# Sequence Changes in an Antibody Fv Directed at a YybH Family Protein

The target is a YybH family protein from Actinomycetes, and the sequence shown may be one domain of it.

Target sequence: MLDTVYEPEAVFVRRDGVRVSGAERRAANAGILALGRPIEVTPRQVHVAGDLALLIVDWSIEGHLAATATDVAKRGEDGLWRYVIDNPFGIDAP

The binder is an antibody Fv, one heavy and one light variable domain, numbered sequentially along each chain.

Starting design: VH: QVQLLESGGKLVKPGGSLRLSCAASGFTFSDSYMIWIRQAPGKGLEWISYISKSGKRIIYADSLMGRFTISRDNAKNSLYLQMNSLRTEDTAVYYCARRQDIRINSPGENDDAFHWGQGTLVTVSS VL: DIVMTQSPLSLPVTPGEPASISCRSSQSLVNGLGVSFLEWYLQKPGQSPQLLIYLASNRASGVPDRFSGSGSGTDFTLKISRVEAEDAGVYYCMQSYGYPLTFGGGTKVEIK

Predicted complex (target, then binder):
């Protein structure tokens, strides 16, 4: 299960090079969850500079796909971190 | 070197039972998902069952009608298929196969993730 | 269940000529990440199936570049640019999108 909190304008980078946000991003995330497969997320590195964080995260969808993501999060006024870039294929994204 | 070796296939009568084994070597067995696939003589491929790394998640093809049980013993690097109430249409070569998550960032690792054993023949006949 | 329909069932080919095999799925094999979960296998006589292509278009290690896979969604193609004698056997597509895993009916490639 992906435990993600997104900024309204957050960008999700698909394997096919399409960058999506808003309703289209939510639909893509819903489609992944609808697979009904266990999802594992293991942070490898977290690099914080002020209110920005670079996340290097290993993830897998059981029996389906695995990759290393490079994500960017921002800390809001409420102190909570939210994704602004969700790049699930990391350095292998288009 | 990844190796999967099925054993236990033999001639059995309809209604009988048989246990197949698959011995694994050359990889960390407990980190792999495993499946059984069968192929009737001269026919195509049919997936039978899946088992997760820990053995806690198991899926069967509906065509088996609850007659087969997949299991694994990670300490012995072994996969099993218990077949009960055998029918003539169960006659097939039974393959065990390794499955892994497809690794986008490590393409060379995906070759080993789809390894099939050599198969063991099960014949169900009067 | 996702039905995989493969054509042709038999494909006689002259060495050196191209070959094309079609595979169609009853539903989209694309997940929310934009990835198509379609594999191609070759089964030579007396052998286990061997992986040729994964994720619709990625060649497995050691597979000659004369093999190429294409397509997305529901329509997929395996092409062999110049068929060689060693390419004879039965080709299967398989979807790995969802359970049950399902195979096409096979295409028997015969070298003339």
């Amino acid at each position: 299960m992906l435990d993600t909190v997104y900024e309204p304008e957050a960008v999700f980078v698909r394997r096919d090079g399409v960058r999506v946000s808003g309703a289209e991003r939510r639909a893509a995330n819903a489609g992944i969850l609808a697979l009904g497969r266990p999802i594992e997320v293991t942070p490898r590195q977290v690099h914080v500079a002020g209110d920005l964080a670079l996340l290097i995260v290993d993830w897998s969808i059981e029996g389906h796909l695995a990759a290393t993501a490079t994500d960017v999060a921002k800390r809001g006024e409420d102190g909570l971190w939210r994704y602004v870039i969700d790049n699930p294929f990391g350095i292998d994204a288009p | 070197q990844v190796q999967l070796l099925e054993s236990g296939g033999k001639l059995v009568k309809p209604g009988g039972s048989l246990r197949l084994s698959c011995a694994a070597s050359g990889f960390t067995f407990s980190d792999s998902y495993m499946i059984w696939i069968r192929q009737a003589p001269g026919k195509g491929l049919e997936w039978i069952s899946y088992i997760s790394k820990s053995g806690k998640r198991i899926i069967y093809a509906d065509s088996l009608m609850g007659r087969f049980t997949i299991s694994r013993d990670n300490a012995k690097n072994s996969l099993y298929l218990q077949m009960n109430s055998l029918r003539t249409e169960d006659t097939a070569v039974y393959y065990c196969a390794r499955r892994q998550d497809i690794r986008i960032n490590s393409p060379g690792e995906n070759d080993d993730a789809f390894h099939w054993g050599q198969g063991t023949l099960v014949t169900v006949s009067s | 269940d996702i039905v995989m329909t493969q054509s042709p069932l038999s494909l006689p080919v002259t060495p050196g000529e191209p070959a094309s095999i079609s595979c169609r799925s009853s539903q989209s094999l694309v997940n929310g990440l934009g990835v198509s979960f379609l594999e191609w296998y070759l089964q030579k006589p007396g052998q286990s199936p061997q992986l040729l292509i994964y994720l619709a278009s990625n060649r497995a290690s050691g597979v000659p570049d004369r093999f190429s896979g294409s397509g997305s969604g529901t329509d997929f193609t395996l092409k062999i640019s110049r068929v060689e004698a060693e390419d004879a056997g039965v080709y299967y597509c398989m979807q790995s999108y969802g359970y049950p895993l399902t195979f096409g009916g096979g295409t028997k490639v015969e070298i003339k």

The binding changes described here, like the structures, are computed predictions rather than measurements, and whether any of these designs really binds is unknown.

The site on the target combines an apolar surface with a few charged residues. Phe12, Ile32, Trp59, Pro88 and Phe89 surround Leu33 of the light chain, whose backbone also pairs with target Arg15. The strand from His64 to Thr68 runs along the third heavy-chain loop, where Ile102 and Ile104 form backbone hydrogen bonds and Asp101 and Asn105 reach the target's backbone with their side chains. At one edge, target Glu62 meets heavy Tyr33, Tyr50 and Arg57, the last through a salt bridge. At another, target Arg37 lies against light Tyr97 and Tyr99.

1. The first round places phenylalanine in place of heavy Ile102, in the third heavy-chain loop. The substitution is predicted to improve binding and becomes the new baseline. Ile102 packs against target Leu65 while its backbone pairs with His64 and Ala66. Phe102 keeps the backbone pairing, but the Leu65 packing is no longer seen, so the contacts do not explain the gain.

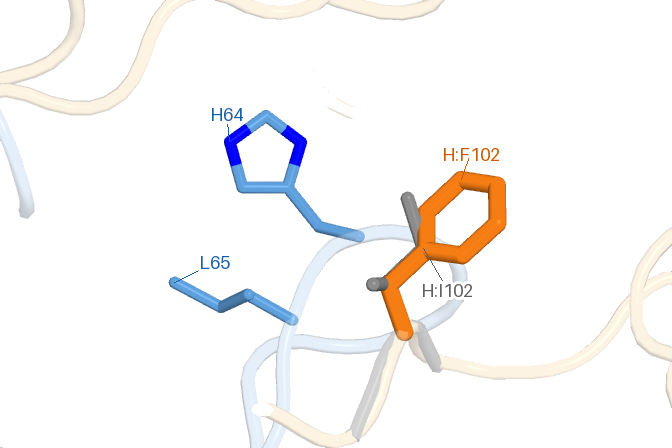
Heavy Ile102 (gray) and the phenylalanine that replaces it (orange), with target residues His64 and Leu65 in blue. Each close-up shows one of several predicted models, with close polar atoms joined by dashes; the description keeps to bonds found in a majority of the models.

2. This round puts tyrosine in place of light Leu33, in the first light-chain loop. It ranks lower, and the baseline stands. Tyr33 touches the same apolar residues as leucine and keeps the backbone pairing with target Arg15. Heavy Ile104, however, loses its backbone hydrogen bond with Ala66. One inference is that the larger ring fits this enclosed position less comfortably.

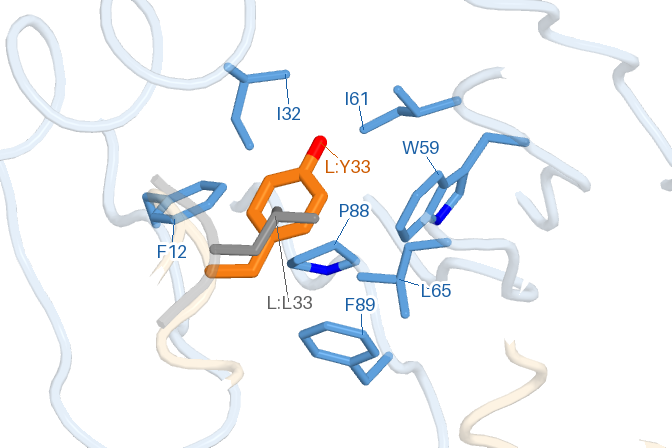
Tyrosine in place of light Leu33, shown with target residues Phe12, Ile32, Trp59, Ile61, Leu65, Pro88 and Phe89.

3. Two substitutions come together: leucine in place of heavy Asn105 and aspartate in place of light Gly34. The pair is predicted to impair binding and is not carried forward. Asn105 hydrogen-bonds to target Asp92 and to the backbone of Thr68 and Phe89; Leu105 can only pack, on Asp92 and Ala93. Asp34 gains a salt bridge with target Arg14 but sits near the like charge of Asp16. The loss of polar contacts at position 105 probably contributes, though the two effects cannot be separated.

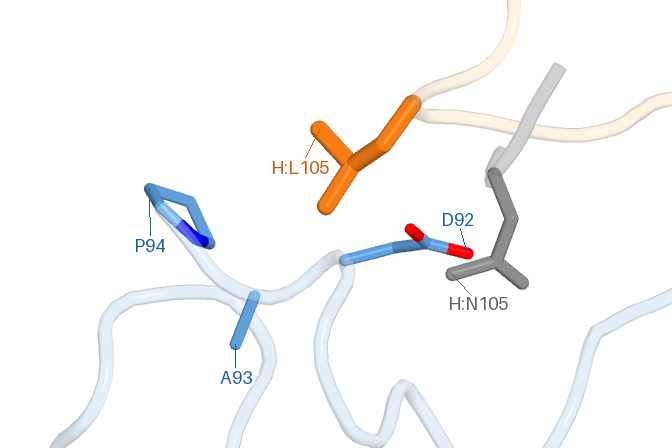
Leucine in place of heavy Asn105, with the old binder laid onto the new pose and target residues Asp92, Ala93 and Pro94 drawn.

4. Glutamate in place of light Val35 is the only substitution here. Its predicted effect is negative, so the baseline remains. Val35 packs on target Arg15 and Leu65. Glu35 forms a salt bridge with Arg15 but gives up Leu65, while two hydrogen bonds of the heavy chain, from Ile104 and Asn105, disappear. The new ion pair apparently does not repay the charge brought into a partly apolar contact.

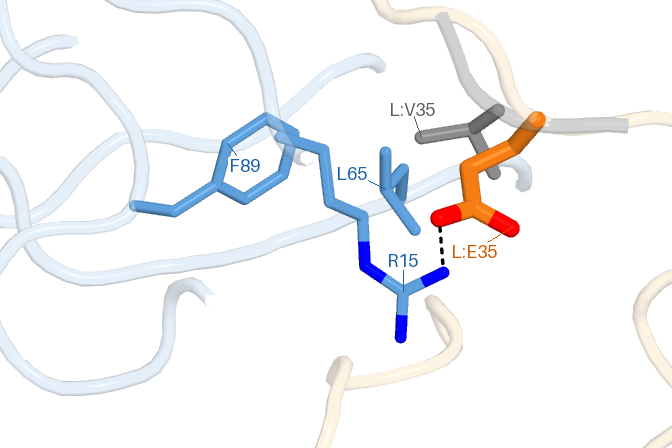
Glutamate in place of light Val35, beside target residues Arg15, Leu65 and Phe89.

5. Three substitutions arrive at once: glutamate in place of heavy Asp101, aspartate in place of light Asn31, and glutamine in place of light Phe37. Together they give a predicted gain and form the new baseline. Glu101, one carbon longer than aspartate, touches a wider stretch of the target, from Ser60 to Ala66, and keeps its hydrogen bond to the backbone of Gly63. Asp31 still hydrogen-bonds to His64 and adds packing on Leu35. Gln37 exchanges packing on Leu65 for a hydrogen bond to His64. The added reach and polar contacts may help, but the credit cannot be divided.

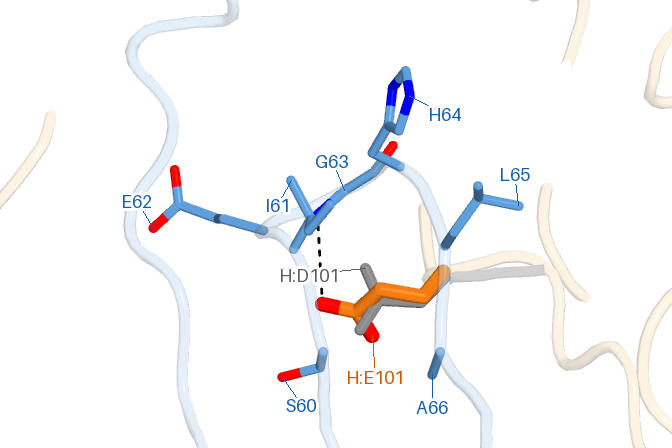
Glutamate in place of heavy Asp101, with target residues Ser60, Ile61, Glu62, Gly63, His64, Leu65 and Ala66.

6. Light Leu33 is changed again, now to tryptophan. This ranks lower than the baseline, which is kept. Trp33 preserves every leucine contact and adds Ala28, Ile61 and a hydrogen bond to Asn29, so the contact list alone would suggest the opposite result. As with tyrosine, the likeliest reading is that the added bulk carries a cost.

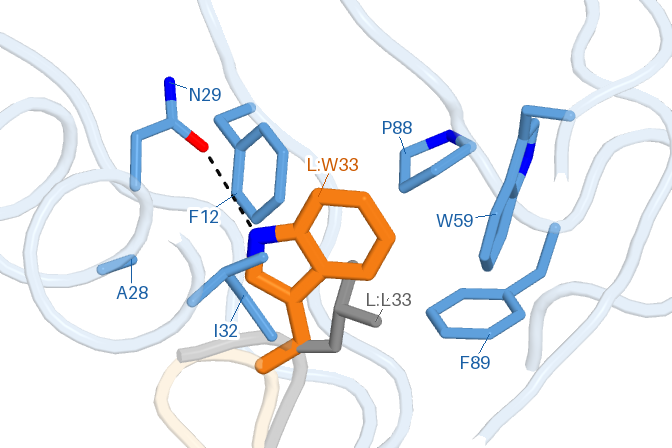
Tryptophan in place of light Leu33, with target residues Phe12, Ala28, Asn29, Ile32, Trp59, Pro88 and Phe89.

7. Serine in place of light Gly32 is combined with proline in place of light Gln37. The predicted effect is close to neutral, and the baseline is unchanged. Gly32 makes only slight contact with the target; Ser32 packs on Ala28, Gly31 and Ile32 and hydrogen-bonds to the backbone of Ala28. Pro37 keeps the packing on His64 but loses the hydrogen bond of glutamine. The gain and the loss may offset each other, though the pair does not prove it.

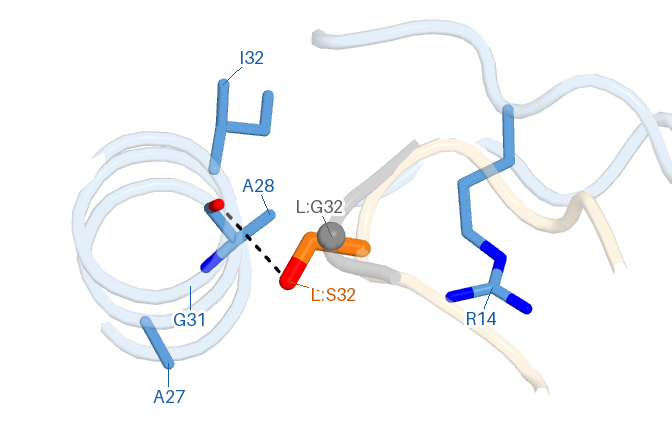
Serine in place of light Gly32, near target residues Arg14, Ala27, Ala28, Gly31 and Ile32.

8. This round combines proline in place of heavy Arg57, glycine in place of light Leu33 and serine in place of light Tyr99. The result is a large predicted loss, and none is retained. In the baseline, Arg57 forms a salt bridge with target Glu62, Leu33 fills the apolar site and Tyr99 packs on Arg37. The model places none of the three replacements reliably against the target. Losing both a charge pair and a large apolar contact is a plausible cause, but the shares remain unknown.

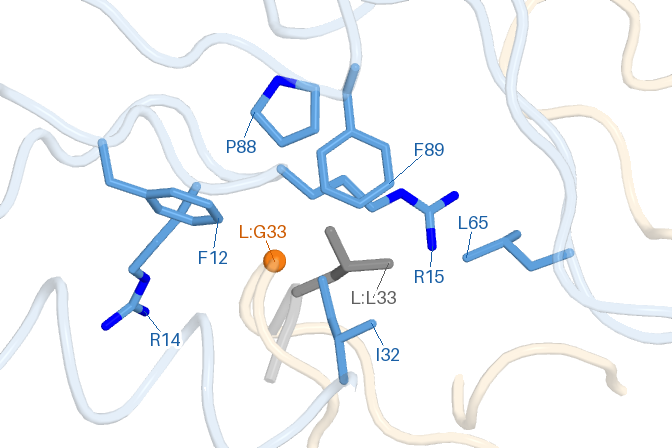
Glycine in place of light Leu33, with target residues Phe12, Arg14, Arg15, Ile32, Leu65, Pro88 and Phe89.

9. Serine in place of heavy Arg57 is paired with aspartate in place of light Gly32. The pair ranks far lower, leaving the baseline as it was. Ser57 has no lasting contact with the target, so the salt bridge with Glu62 is gone. Heavy Tyr33 and Lys53 gain hydrogen bonds nearby, without rescuing the prediction. Asp32 packs on Ala28 and Gly31, where a charge has no evident partner. Either change could be responsible.

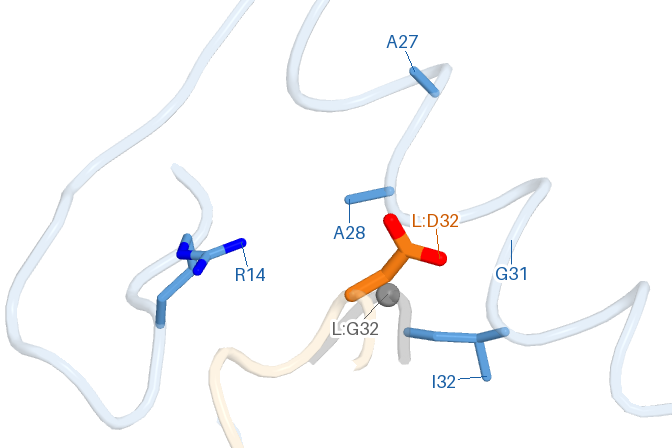
Aspartate in place of light Gly32, with target residues Arg14, Ala27, Ala28, Gly31 and Ile32.

10. Tyrosine returns in place of light Leu33, this time with threonine in place of light Ser96. A predicted loss follows, and the baseline holds. Tyr33 retains the leucine contacts and adds Ile61. Thr96 keeps the backbone hydrogen bond to target Arg37 that Ser96 makes. The result agrees with the earlier tyrosine round, again pointing to a poor fit rather than missing contacts.

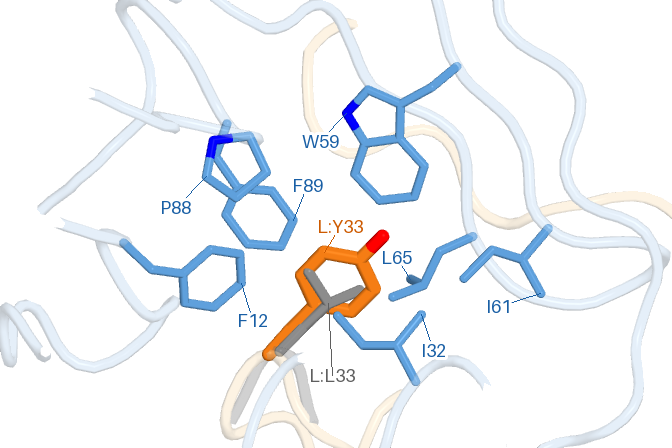
Tyrosine in place of light Leu33, with target residues Phe12, Ile32, Trp59, Ile61, Leu65, Pro88 and Phe89.

11. Threonine in place of heavy Glu101 joins methionine in place of light Leu33. The combination is predicted to destabilize the complex and is set aside. Thr101 keeps its hydrogen bond to the backbone of Gly63 but, being shorter, no longer reaches Ser60. Met33 exchanges Pro88 for Leu65. Heavy Phe102 also loses its backbone hydrogen bond with His64. The reduced reach at position 101 may matter, but the round does not isolate it.

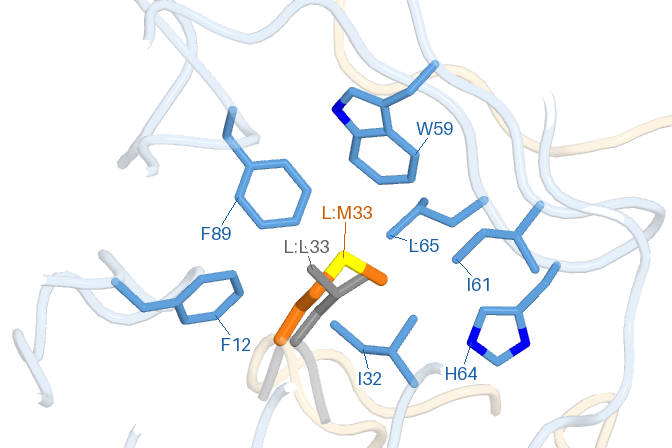
Methionine in place of light Leu33, with target residues Phe12, Ile32, Trp59, Ile61, His64, Leu65 and Phe89.

12. Arginine in place of light Gly32 is tested alone. It ranks far below the baseline, which is retained. Arg32 packs on target Ala28 and Gly31 without finding a charged partner. Around it, Asp31 and Tyr97 lose their packing on Leu35, and Leu33 loses Pro88. A long, charged side chain seems ill suited to this small, apolar surface.

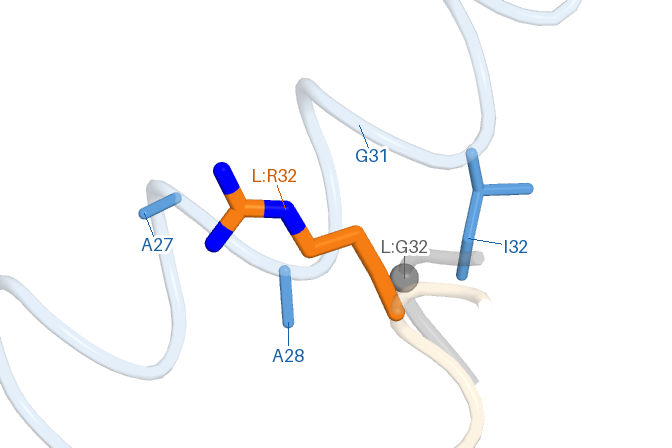
Arginine in place of light Gly32, with target residues Ala27, Ala28, Gly31 and Ile32.

13. Here asparagine stands in place of light Tyr99. Binding is predicted to be about the same, and the baseline is not replaced. Tyr99 packs on target Arg37, whereas Asn99 hardly meets it. That packing therefore appears to contribute little.

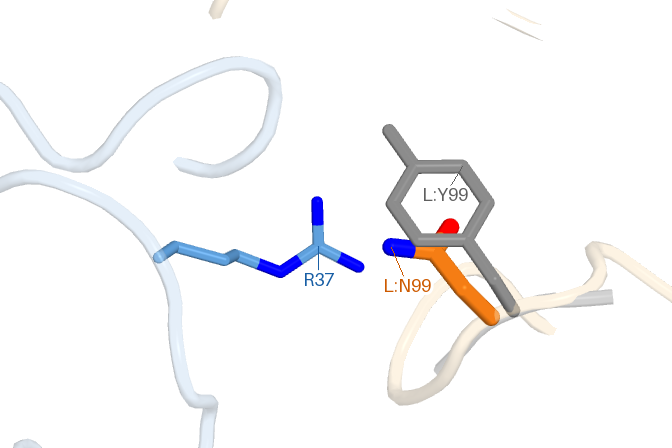
Asparagine in place of light Tyr99, with target residue Arg37.

14. Three light-chain substitutions are made together: isoleucine in place of Leu33, valine in place of Leu55 and arginine in place of Tyr99. The predicted effect is negative, and the baseline persists. Ile33 no longer touches Phe12 or Pro88, Val55 all but loses Leu65, and Arg99 lies near the like charge of target Arg37. Less apolar contact and charge repulsion could both contribute.

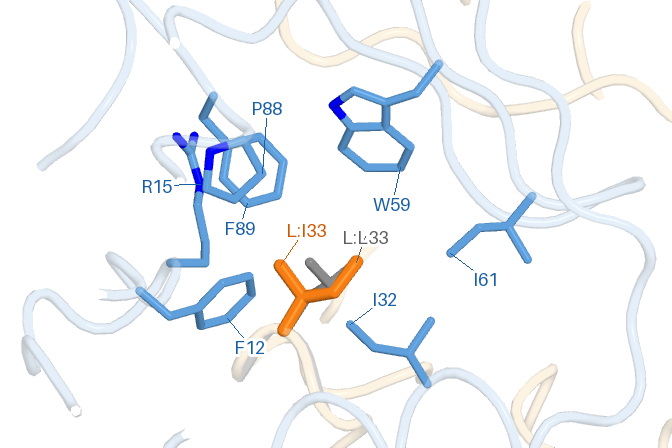
Isoleucine in place of light Leu33, with target residues Phe12, Arg15, Ile32, Trp59, Ile61, Pro88 and Phe89.

15. This round joins serine in place of heavy Arg103, leucine in place of heavy Ile104 and leucine in place of light Gly34. It brings a large predicted loss, so nothing is carried forward. Ser103 nearly loses Ala66, and Leu104 keeps its backbone pairing but not its packing on Ala67. Leu34 packs on Arg14, while its neighbors Leu33 and Val35 lose contacts with Arg15. The weakened packing fits the direction of the result, but no single change can be blamed.

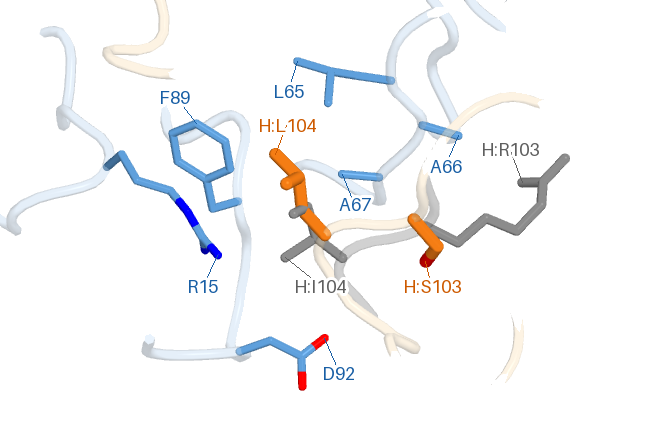
Leucine in place of heavy Ile104 and serine in place of heavy Arg103, with target residues Arg15, Leu65, Ala66, Ala67, Phe89 and Asp92.

16. Histidine in place of heavy Tyr33 is combined with proline in place of light Gly32. The pair ranks higher and is adopted as the new baseline. His33 keeps its contact with Glu62 but gives up Gly63. Pro32 packs on Gly31, Ile32 and Leu35, where glycine offers little. Heavy Lys53 also gains a salt bridge with target Glu40. An uncharged, apolar side chain plausibly suits the surface at position 32, though the histidine's share is unresolved.

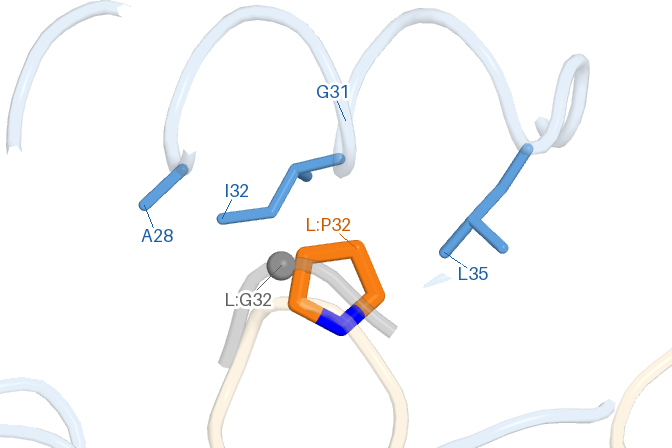
Proline in place of light Gly32, with target residues Ala28, Gly31, Ile32 and Leu35.

17. The substitutions are isoleucine in place of heavy Phe102, valine in place of heavy Ile104 and isoleucine in place of light Pro32. Together they are predicted to impair binding severely, and the baseline is kept. Ile102 recovers packing on Leu65 and retains its backbone pairing. Val104, one carbon smaller, loses Ala67; Ile32 loses Leu35. The reduced packing at these last two positions may contribute, but the contacts do not account for so large a drop.

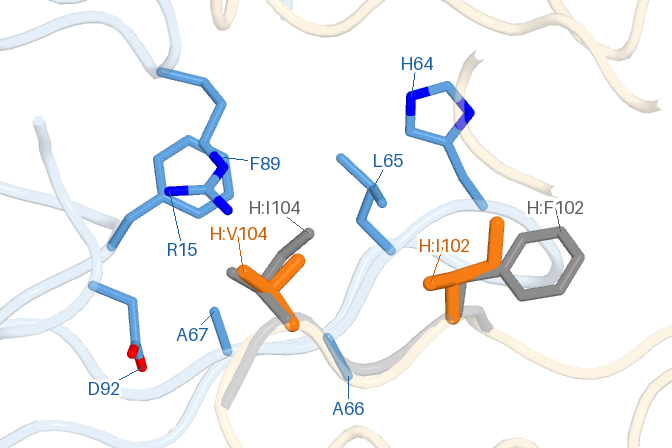
Valine in place of heavy Ile104 and isoleucine in place of heavy Phe102, with target residues Arg15, His64, Leu65, Ala66, Ala67, Phe89 and Asp92.

The best design overall is the one adopted in round 16, which ranks far above the starting design by prediction. It carries His33, Glu101 and Phe102 in the heavy chain and Asp31, Pro32 and Gln37 in the light chain.

Final design: VH: QVQLLESGGKLVKPGGSLRLSCAASGFTFSDSHMIWIRQAPGKGLEWISYISKSGKRIIYADSLMGRFTISRDNAKNSLYLQMNSLRTEDTAVYYCARRQEFRINSPGENDDAFHWGQGTLVTVSS VL: DIVMTQSPLSLPVTPGEPASISCRSSQSLVDPLGVSQLEWYLQKPGQSPQLLIYLASNRASGVPDRFSGSGSGTDFTLKISRVEAEDAGVYYCMQSYGYPLTFGGGTKVEIK

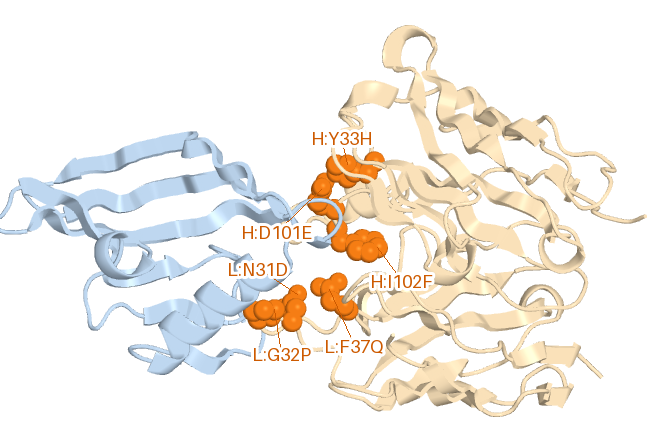
The whole final complex, with the target in pale blue, the binder in pale orange and the side chains that differ from the start as orange spheres.

What this target wants, as far as the predictions show, is a close apolar fit framed by well-placed polar contacts. Light position 33 is central and favors leucine. Tyrosine and tryptophan each rank lower as single substitutions, even with its contacts preserved; glycine, methionine and isoleucine appear only in losing combinations. Beside it, light position 32 favors a compact, uncharged residue. Arginine alone is strongly unfavorable, and proline is part of a gain. Light position 35 favors valine over glutamate, despite the salt bridge glutamate makes.

In the third heavy-chain loop, phenylalanine is favored at position 102, although the contacts do not show why. Glutamate at 101 belongs to a favorable combination. Isoleucine at 104 and asparagine at 105 are best kept, since their replacements occur only in combinations that lose. The same caution applies to heavy Arg57, which faces target Glu62 and whose two replacements both accompany large losses. Light position 99 is more tolerant, as asparagine there changes little, but a positive charge facing target Arg37 is a doubtful choice.

The predictions therefore favor matching size before adding bulk, placing charges only opposite a partner, and not counting contacts as proof of a better fit.